# Reading the Arg16 Face of a RelE Toxin

Arg16 of the target is the residue to start with. It sits on a helix, long and positively charged, and in the starting design three binder residues met it at once: Phe29 through a backbone hydrogen bond, Ile32 and Ile54 by packing against it.

The target is the addiction module toxin RelE from Bacillota; toxins of this family typically cut messenger RNA on the ribosome. The binder is a nanobody, which reaches its target mainly through three loops, and its residues are numbered straight along the chain. The structures and the outcomes here were all computed, not measured, so take every effect on binding as a forecast from models.

Target sequence: MSEVLPPNVWFFPDARADLGRLDRSQRVLVLRAIVKIARAPDQVGKPLGHLAGLNLAGFRSVYVDRKRIRIVWKVAETGVVQVAVIAAVAEREGLVVYRTAAQRREAIDAWIQKRIESSG

Starting binder sequence: QVQLVESGGGLVQAGGSLTLSCVASGRTFSIILMGWFRQAPGKEREFVAAIASIFDITNYADSVKGRFTISRDDAKNTVYLQMNSLKPEETAVYYCAADEGAINARTASYLEYWGQGTQVTVSS

The two are predicted to dock like this:
């Protein structure tokens, strides 16, 4: 592939499984969106807050594939660069992806902290 | 958590070929990036090749493109580096590396797991 993978993207382990539920063409569109997200992780997409009883503060989202797929990520500050930590990816079905990201929040935060400490 | 063991290194004449293997063990289900680095005496460790299984994308250092091929056997948790047309300057210790979250192996400081290395010596 001629496309350069961004160095400032991490996939939370459960988000890897999310990609497995998409077909190959959908995964390509997700990758293209991730490349754009990585250029400005704190500026791309829409910031999320408290939504329908879900705590999504600190997360951001974009749509891809003509709004059929939503990507949710969190910005992590490593002291050197901003990292887009992919939290959830799913076909649009109500609030499912948002509920998933909110459910993963504590695990994602702990995982990010551990990675930052290990790299430092 | 995860251990990486390299094998396949050795002595080869310039122009020859070697295949390196890296077997991952432990909690390998979480690994999304595996790759190879090398370090010659007195030099900094440099990137050689990596495979990001999450997107099935391979990347190579410019110096090895067309001569080296990285591949993966998911069933065996093993990554291979086929090295063809080897040059004396490729004499180095070759290290396997892996990561749970990153998709780019551009810098060694971000990868969580490392093997012990295997020596490759290319004689002229």
């Amino acid at each position: 592939m001629s496309e350069v993978l961004p160095p400032n993207v991490w996939f939370f382990p459960d988000a890897r499984a999310d990609l497995g539920r998409l077909d190959r063409s959908q995964r390509v569109l997700v990758l293209r969106a991730i490349v754009k997200i990585a250029r400005a992780p704190d500026q791309v997409g829409k910031p999320l807050g408290h939504l329908a009883g879900l705590n999504l503060a600190g997360f951001r989202s974009v749509y891809v594939d003509r709004k059929r797929i939503r990507i949710v990520w969190k910005v992590a500050e490593t002291g050197v660069v901003q990292v887009a930590v992919i939290a959830a990816v799913a076909e649009r079905e109500g609030l499912v992806v948002y509920r998933t990201a909110a459910q993963r929040r504590e695990a994602i935060d702990a995982w990010i902290q551990k990675r930052i400490e290990s790299s430092g | 958590q995860v251990q990486l063991v390299e094998s396949g290194g050795g002595l080869v004449q310039a122009g020859g070929s070697l295949t390196l293997s890296c077997v991952a063990s432990g909690r390998t289900f979480s690994i999304i990036l595996m790759g190879w680095f090398r370090q010659a005496p007195g030099k900094e460790r440099e990137f050689v090749a990596a495979i990001a299984s999450i997107f099935d994308i391979t990347n190579y250092a410019d110096s090895v493109k067309g001569r080296f091929t990285i591949s993966r056997d998911d069933a065996k948790n093993t990554v291979y580096l086929q090295m063809n047309s080897l040059k004396p300057e490729e004499t180095a210790v070759y290290y396997c590396a892996a990561d749970e979250g990153a998709i780019n192996a551009r810098t060694a400081s971000y990868l969580e797991y490392w093997g012990q290395g295997t020596q490759v010596t290319v004689s002229s």

Around Arg16, the second loop's Phe55 lay on the target's Phe11, Leu19 and Leu31. The third loop ran along the target's Phe11 strand, with Asp99 and Glu112 forming salt bridges to Arg115. Each step below was compared with the working design, meaning the best one so far.

## The third loop along the Phe11 strand

The first step was a single swap in the third loop, Ala102Tyr. Ala102 only grazed the target's Val9, Trp10 and Arg115. What happened to predicted binding with Ala102Tyr was that it went down, by a large margin. The model found no dependable placement for Tyr102; a likely reason is that the ring was too big for the space a methyl group had filled. The starting design remained the working design.

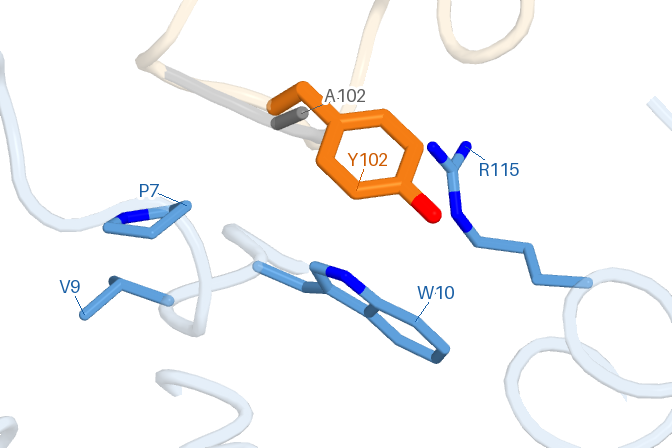
Ala102Tyr near the target's Pro7, Val9, Trp10 and Arg115, with the old side chain gray, the new one orange and the target's residues blue. Only one of the repeated predictions is pictured each time, with dashes for its possible hydrogen bonds; the text goes by what most predictions agree on, which may be fewer bonds.

The next step combined Ile32Trp in the first loop with Asp99Glu and Gly101Trp in the third. Ile32 packed on Arg16, Asp99 held a salt bridge with Arg115, and Gly101 paired backbone to backbone with the target's Phe11. The variant with all three showed much reduced predicted binding, and none was kept. No new contact could be trusted. Glutamate keeps aspartate's charge, so bulk from the two tryptophans is the likelier suspect, though the swaps were never separated.

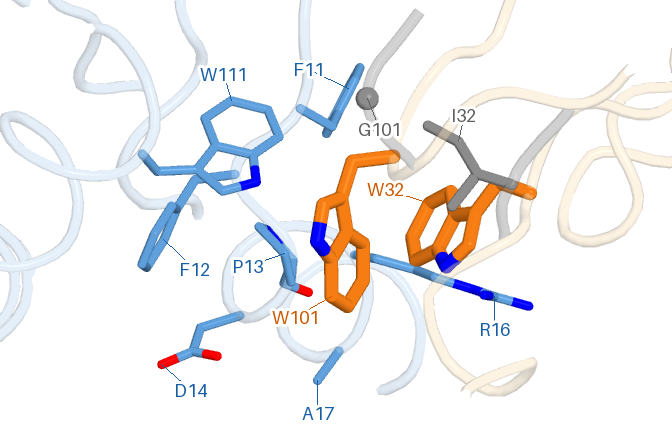
Ile32Trp and Gly101Trp near the target's Phe11, Pro13, Arg16 and Trp111, the variant laid onto the earlier design's pose.

Then came three neighbors in the third loop: Glu100Trp, Gly101Ala and Ala102Leu. Glu100 lightly touched the target's Phe11 and Trp111, Gly101 held its backbone pairing with Phe11, and Ala102 made its slight contacts. With these swaps in place, the target was predicted to be engaged far worse than by the working design, which stood unchanged. Again the pose was unreliable. All three side chains grew, and crowding along the strand is a fair guess.

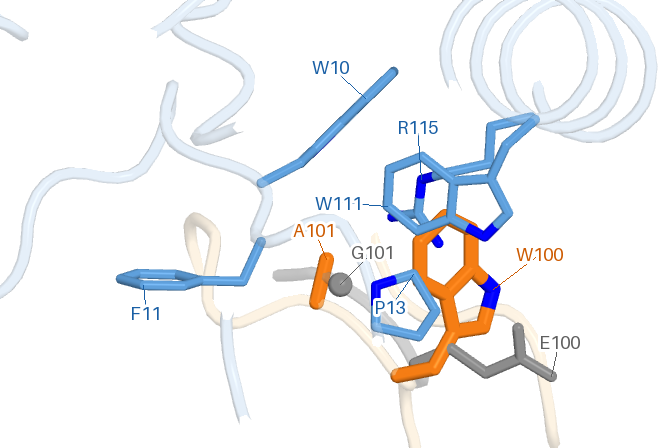
Glu100Trp and Gly101Ala near the target's Trp10, Phe11, Trp111 and Arg115, the variant laid onto the earlier design's pose.

The following step joined Phe29Tyr in the first loop to Gly101Ser and Tyr110Leu in the third. Phe29 gave a backbone hydrogen bond to Arg16, Gly101 paired with Phe11, and Tyr110 brushed Arg115. By prediction, the trio may render the binder, relative to the working design, less potent at binding the target: a plain drop, so the swaps were dropped. Ser101 kept the backbone pairing and packed on Phe11 and Trp111, and Leu110 gained a backbone hydrogen bond to Arg115. Elsewhere, Phe55 reached Arg27, Asp56 formed a salt bridge with Arg24, and Ile57 packed on Leu31. Tyr29, however, had no steady contact. That lost bond to Arg16 may have mattered, but the contacts do not settle it.

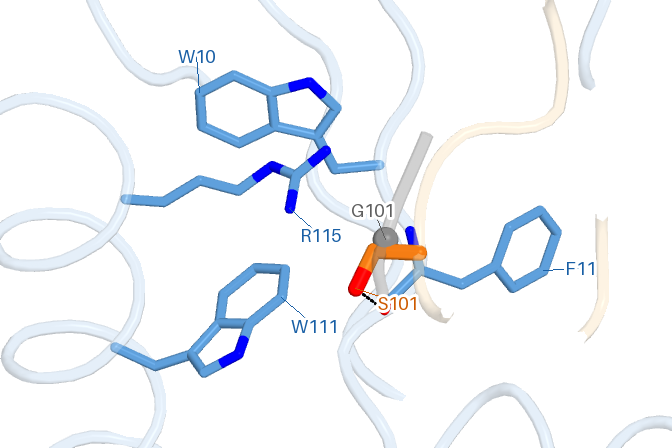
Gly101Ser near the target's Trp10, Phe11, Trp111 and Arg115.

## The greasy patch around Phe11 and Leu19

Attention moved to the second loop with one swap, Ile54Asn. Ile54 packed on the target's Phe11, Arg16 and Leu19. What happened to predicted binding with Ile54Asn was that it fell sharply, and isoleucine stayed. Asn54 had no reliable placement. Its shorter, polar side chain probably made a poor substitute for isoleucine's greasy surface.

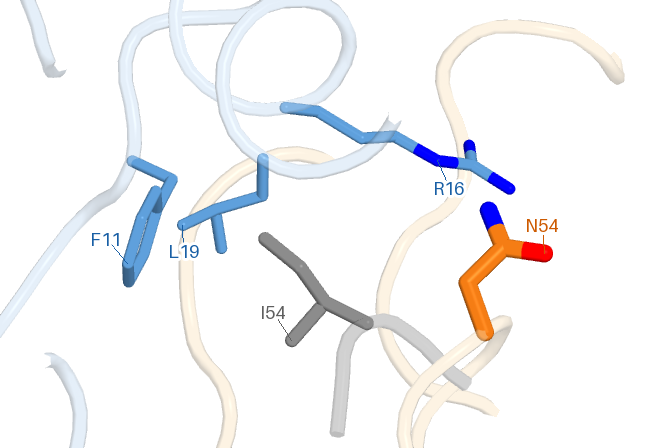
Ile54Asn near the target's Phe11, Arg16 and Leu19, the variant laid onto the earlier design's pose.

Another single swap, Ile103Phe, fell in the third loop, where Ile103 packed on Leu5, Pro6, Val9 and Phe11. The Ile103Phe variant showed much reduced predicted binding to the target, and the working design kept its isoleucine. Both side chains are greasy, so polarity cannot be the explanation; the larger, rigid ring may simply have fitted badly.

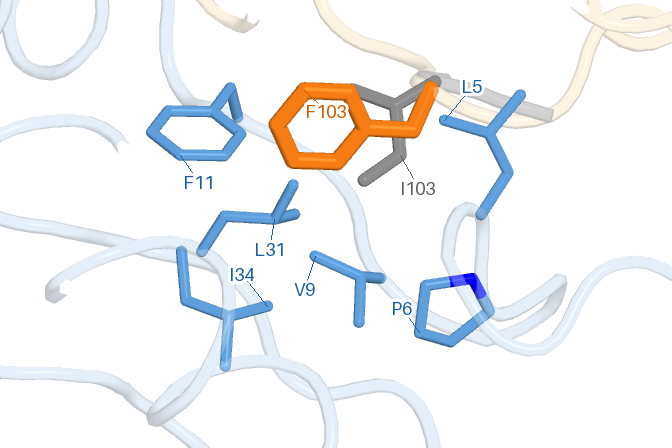
Ile103Phe near the target's Leu5, Pro6, Val9 and Phe11.

Next, Ser30Asp in the first loop joined Gly101Phe and Ala102Val in the third. Ser30 touched Arg16 only lightly, Gly101 paired with Phe11, and Ala102 made its usual faint contacts. With the three in place, the target was predicted to be engaged far worse than by the working design, and nothing was carried forward. No trustworthy contacts emerged. An aspartate near Arg16 sounds favorable on charge, so the added bulk at 101 and 102 is a more plausible problem, though not an isolated one.

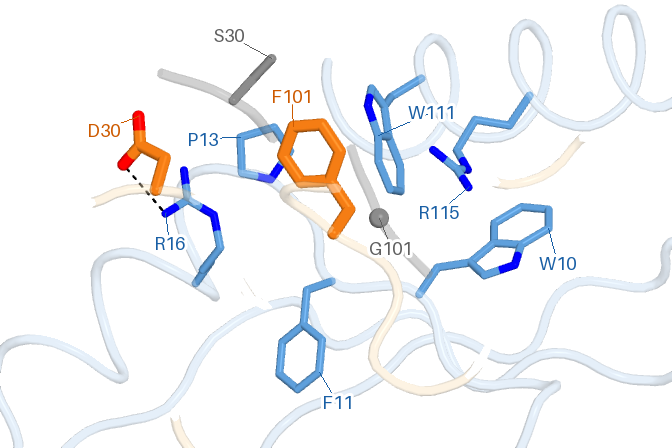
Ser30Asp and Gly101Phe near the target's Phe11, Pro13, Arg16 and Trp111.

The next step touched all three loops: Ile31Met, Phe55Gln and Asp99Asn. Ile31 grazed Arg16, Phe55 packed on Phe11, Leu19 and Leu31, and Asp99 held its salt bridge with Arg115. By prediction, this set may render the binder, relative to the working design, far less potent at binding the target. The old residues stayed. With no reliable pose to read, one inference is that polar glutamine suited the greasy patch poorly.

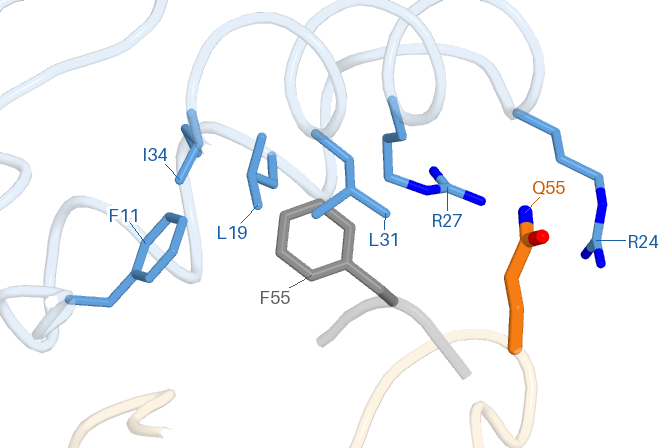
Phe55Gln near the target's Phe11, Leu19, Arg27 and Leu31, the variant laid onto the earlier design's pose.

Ile31Val, Ile54Thr and Ala102Ile then came together. Ile31 and Ala102 made only light contacts, while Ile54 packed on Phe11, Arg16 and Leu19. What happened to predicted binding with this trio was that it dropped steeply, leaving the working design as it was. The new residues could not be placed with any assurance. Threonine is smaller and more polar than isoleucine, which may have weakened the packing at 54.

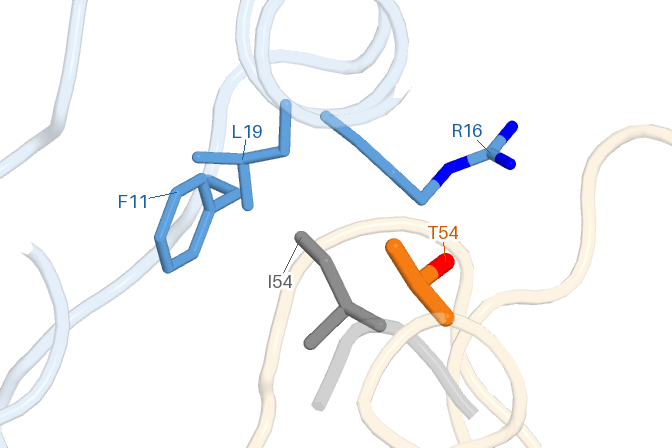
Ile54Thr near the target's Phe11, Arg16 and Leu19.

## The first and second loops around Arg16

Back in the first loop, the step was Ile32Met, alone. Ile32 packed on Arg16. The Ile32Met variant showed improved predicted binding to the target, and it became the working design. Met32 packed on both Phe11 and Arg16, perhaps because its longer, flexible side chain could cover more surface. Around it, Ile54 gave up Phe11 but packed on Arg27 and made a backbone hydrogen bond to it, while Asp56 formed a salt bridge with Arg24.

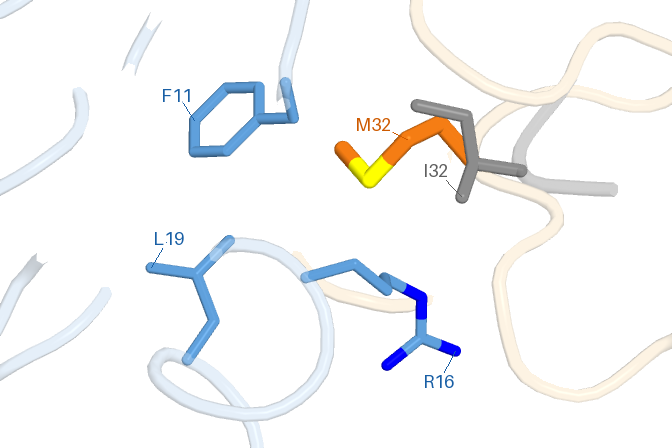
Ile32Met near the target's Phe11, Arg16 and Leu19.

With Met32 now included, the second loop took Phe55Trp, Asp56Gln and Asn59Arg. Phe55 lay on Phe11, Leu19 and Leu31; Asp56 held the salt bridge with Arg24; Asn59's side chain hydrogen-bonded to the backbone of the target's Glu3. With these swaps in place, the target was predicted to be engaged far worse than by the working design, so they were left behind. The pose gave no firm contacts. Neutral glutamine cannot keep a salt bridge with Arg24, a probable part of the loss.

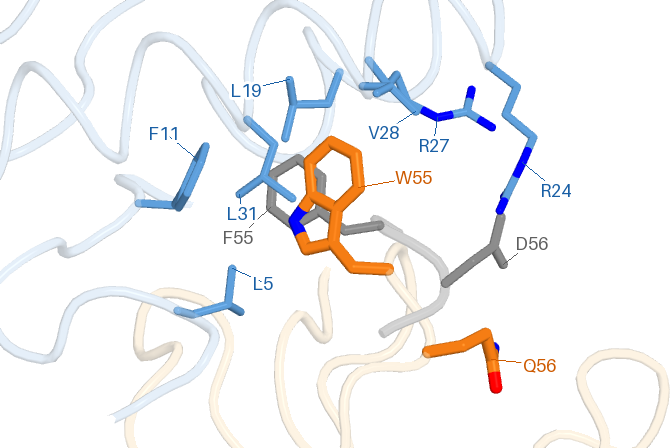
Phe55Trp and Asp56Gln near the target's Phe11, Leu19, Arg24 and Leu31.

Ser30Val, Asn59Asp and Gly101Pro followed, one in each loop. Ser30 now packed on Pro13, Asn59 held Glu3's backbone, and Gly101 paired with Phe11. By prediction, the trio may render the binder, relative to the working design, far less potent at binding the target, and it was not adopted. No contact was dependable. Proline restricts the backbone, which may not suit a position that pairs through its backbone.

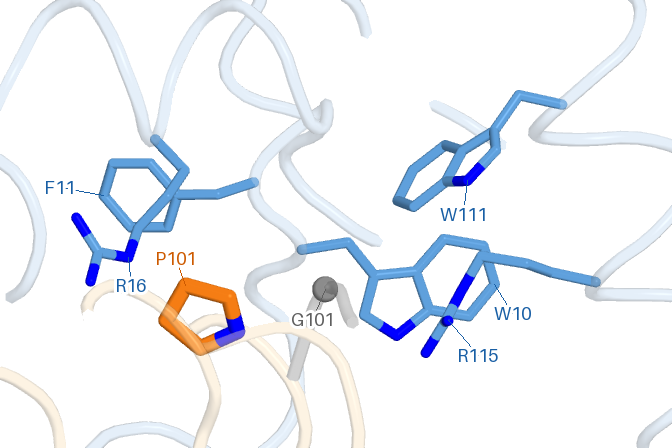
Gly101Pro near the target's Trp10, Phe11, Trp111 and Arg115, the variant laid onto the earlier design's pose.

Then came Ala52Met and Ile54Val in the second loop, with Ser109Met in the third. Ala52 grazed Leu5, Ser109 grazed the target's Ser119, and Ile54 packed on Arg16, Leu19 and Arg27 while its backbone bonded to Arg27. What happened to predicted binding with these swaps was that it went down, plainly but not drastically; the working design held. The whole pose shifted. Val54 kept Leu19 and the backbone bond but lost its packing on both arginines, as its smaller size might suggest. Met52 only skimmed Arg16, and Met109 found nothing steady. Met32 lost Phe11 and Arg16, although Ile31 packed on Arg16 and Glu100 gained a backbone hydrogen bond to it.

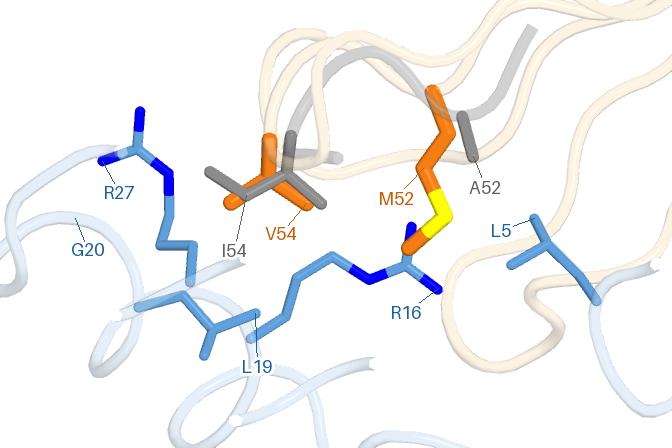
Ala52Met and Ile54Val near the target's Leu5, Arg16, Leu19 and Arg27.

## The strand edge and the second loop

Ala102Tyr returned, this time beside Met32. Ala102 still made only faint contacts with Val9, Trp10 and Arg115. The Ala102Tyr variant showed reduced predicted binding to the target, a plain loss, and alanine stayed. Tyr102 did pack on Trp10. Phe29's backbone and Ser53 gained hydrogen bonds to Arg16, and Glu100 gained one to Trp111, while Glu100 lost Pro13 and Asn104 lost Pro7. This tally does not explain the drop.

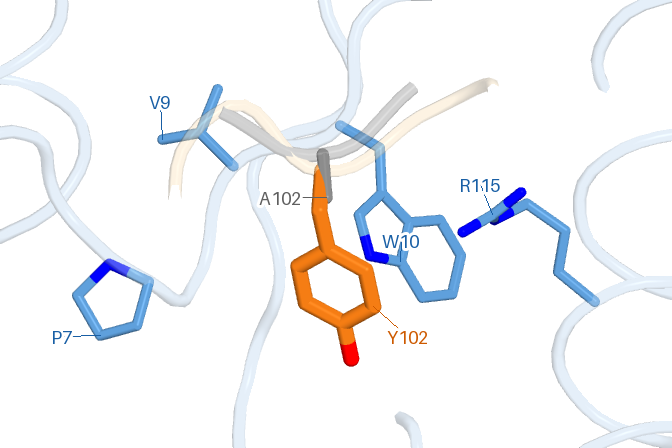
Ala102Tyr near the target's Pro7, Val9, Trp10 and Arg115.

The next step combined Phe55Tyr in the second loop with Ala102Tyr and Ile103Phe in the third. Phe55 packed on Phe11, Leu19 and Leu31, Ala102 barely met the strand, and Ile103 lay on Leu5, Pro6, Val9 and Phe11. With all three in place, the target was predicted to be engaged far worse than by the working design, which again stood. The new side chains had no reliable positions. Added bulk at 102 and 103 is a reasonable suspicion.

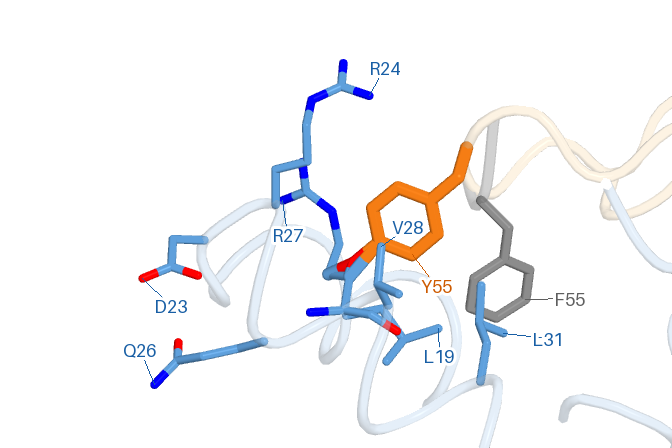
Phe55Tyr near the target's Leu19, Arg24, Arg27 and Leu31.

Ile54His, Ile57Val and Asn59Asp came next, all in the second loop. Ile54 packed on Arg16, Leu19 and Arg27 and bonded to Arg27 through its backbone; Ile57 packed on Met1 and Leu5; Asn59 held Glu3's backbone. By prediction, this set may render the binder, relative to the working design, more potent at binding the target, and all three were carried forward. His54 kept every one of those contacts and added Gly20. Val57 packed on Glu3 and Leu31, and Asp59 on Glu3 and Val4, without the old hydrogen bond. Ser53 now packed on and hydrogen-bonded to Arg16, Phe29 gave it a backbone hydrogen bond, and Ile103 lost Pro6. Histidine's broad, polar ring may suit the arginines, but the gain belongs to the set.

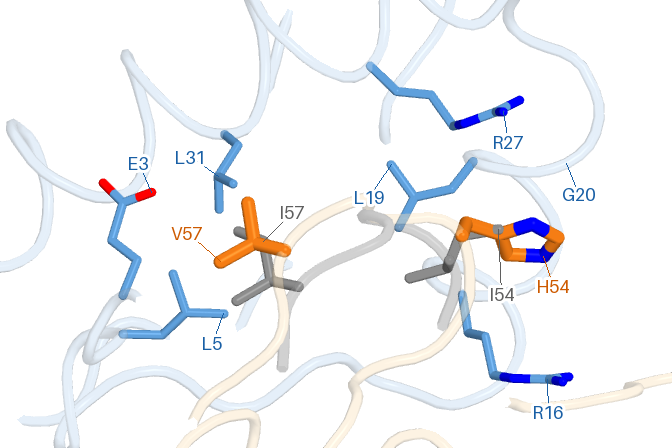
Ile54His and Ile57Val near the target's Glu3, Arg16, Leu19, Arg27 and Leu31.

That was the last step, and its product was the best design overall, predicted to bind far better than the start. It carried Ile32Met, Ile54His, Ile57Val and Asn59Asp.

Final binder sequence: QVQLVESGGGLVQAGGSLTLSCVASGRTFSIMLMGWFRQAPGKEREFVAAIASHFDVTDYADSVKGRFTISRDDAKNTVYLQMNSLKPEETAVYYCAADEGAINARTASYLEYWGQGTQVTVSS

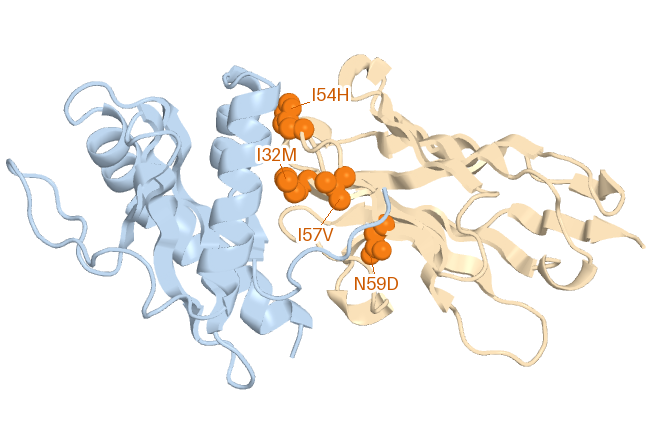
The whole final complex, with the target pale blue, the binder pale orange, and the side chains that differ from the start as orange spheres.

## What this target wants from a binder

The predictions favor a close embrace of Arg16. Position 32 wants a flexible, greasy side chain: methionine helped on its own, while tryptophan appeared only in a failed group. Position 54 wants enough surface to cover Leu19 and the arginines. Asparagine failed alone, threonine and valine fared badly in groups, and histidine did well in one.

Phenylalanine at 55 is the safe choice over Phe11, Leu19 and Leu31, since glutamine, tryptophan and tyrosine all sat in losing groups. The acids at 56 and 99 match Arg24 and Arg115, though their replacements were never tested alone.

Along the strand, the predictions favor keeping glycine at 101, alanine at 102 and isoleucine at 103. Tyrosine at 102 lost on its own in two backgrounds, and phenylalanine at 103 lost alone; the case for glycine rests on groups only. Avoid bulk here, even when it promises a new contact.

Position 59 remains open, because aspartate appeared in both a losing group and a winning one. Valine at 57 was seen only in the winning group, so its own share is unknown.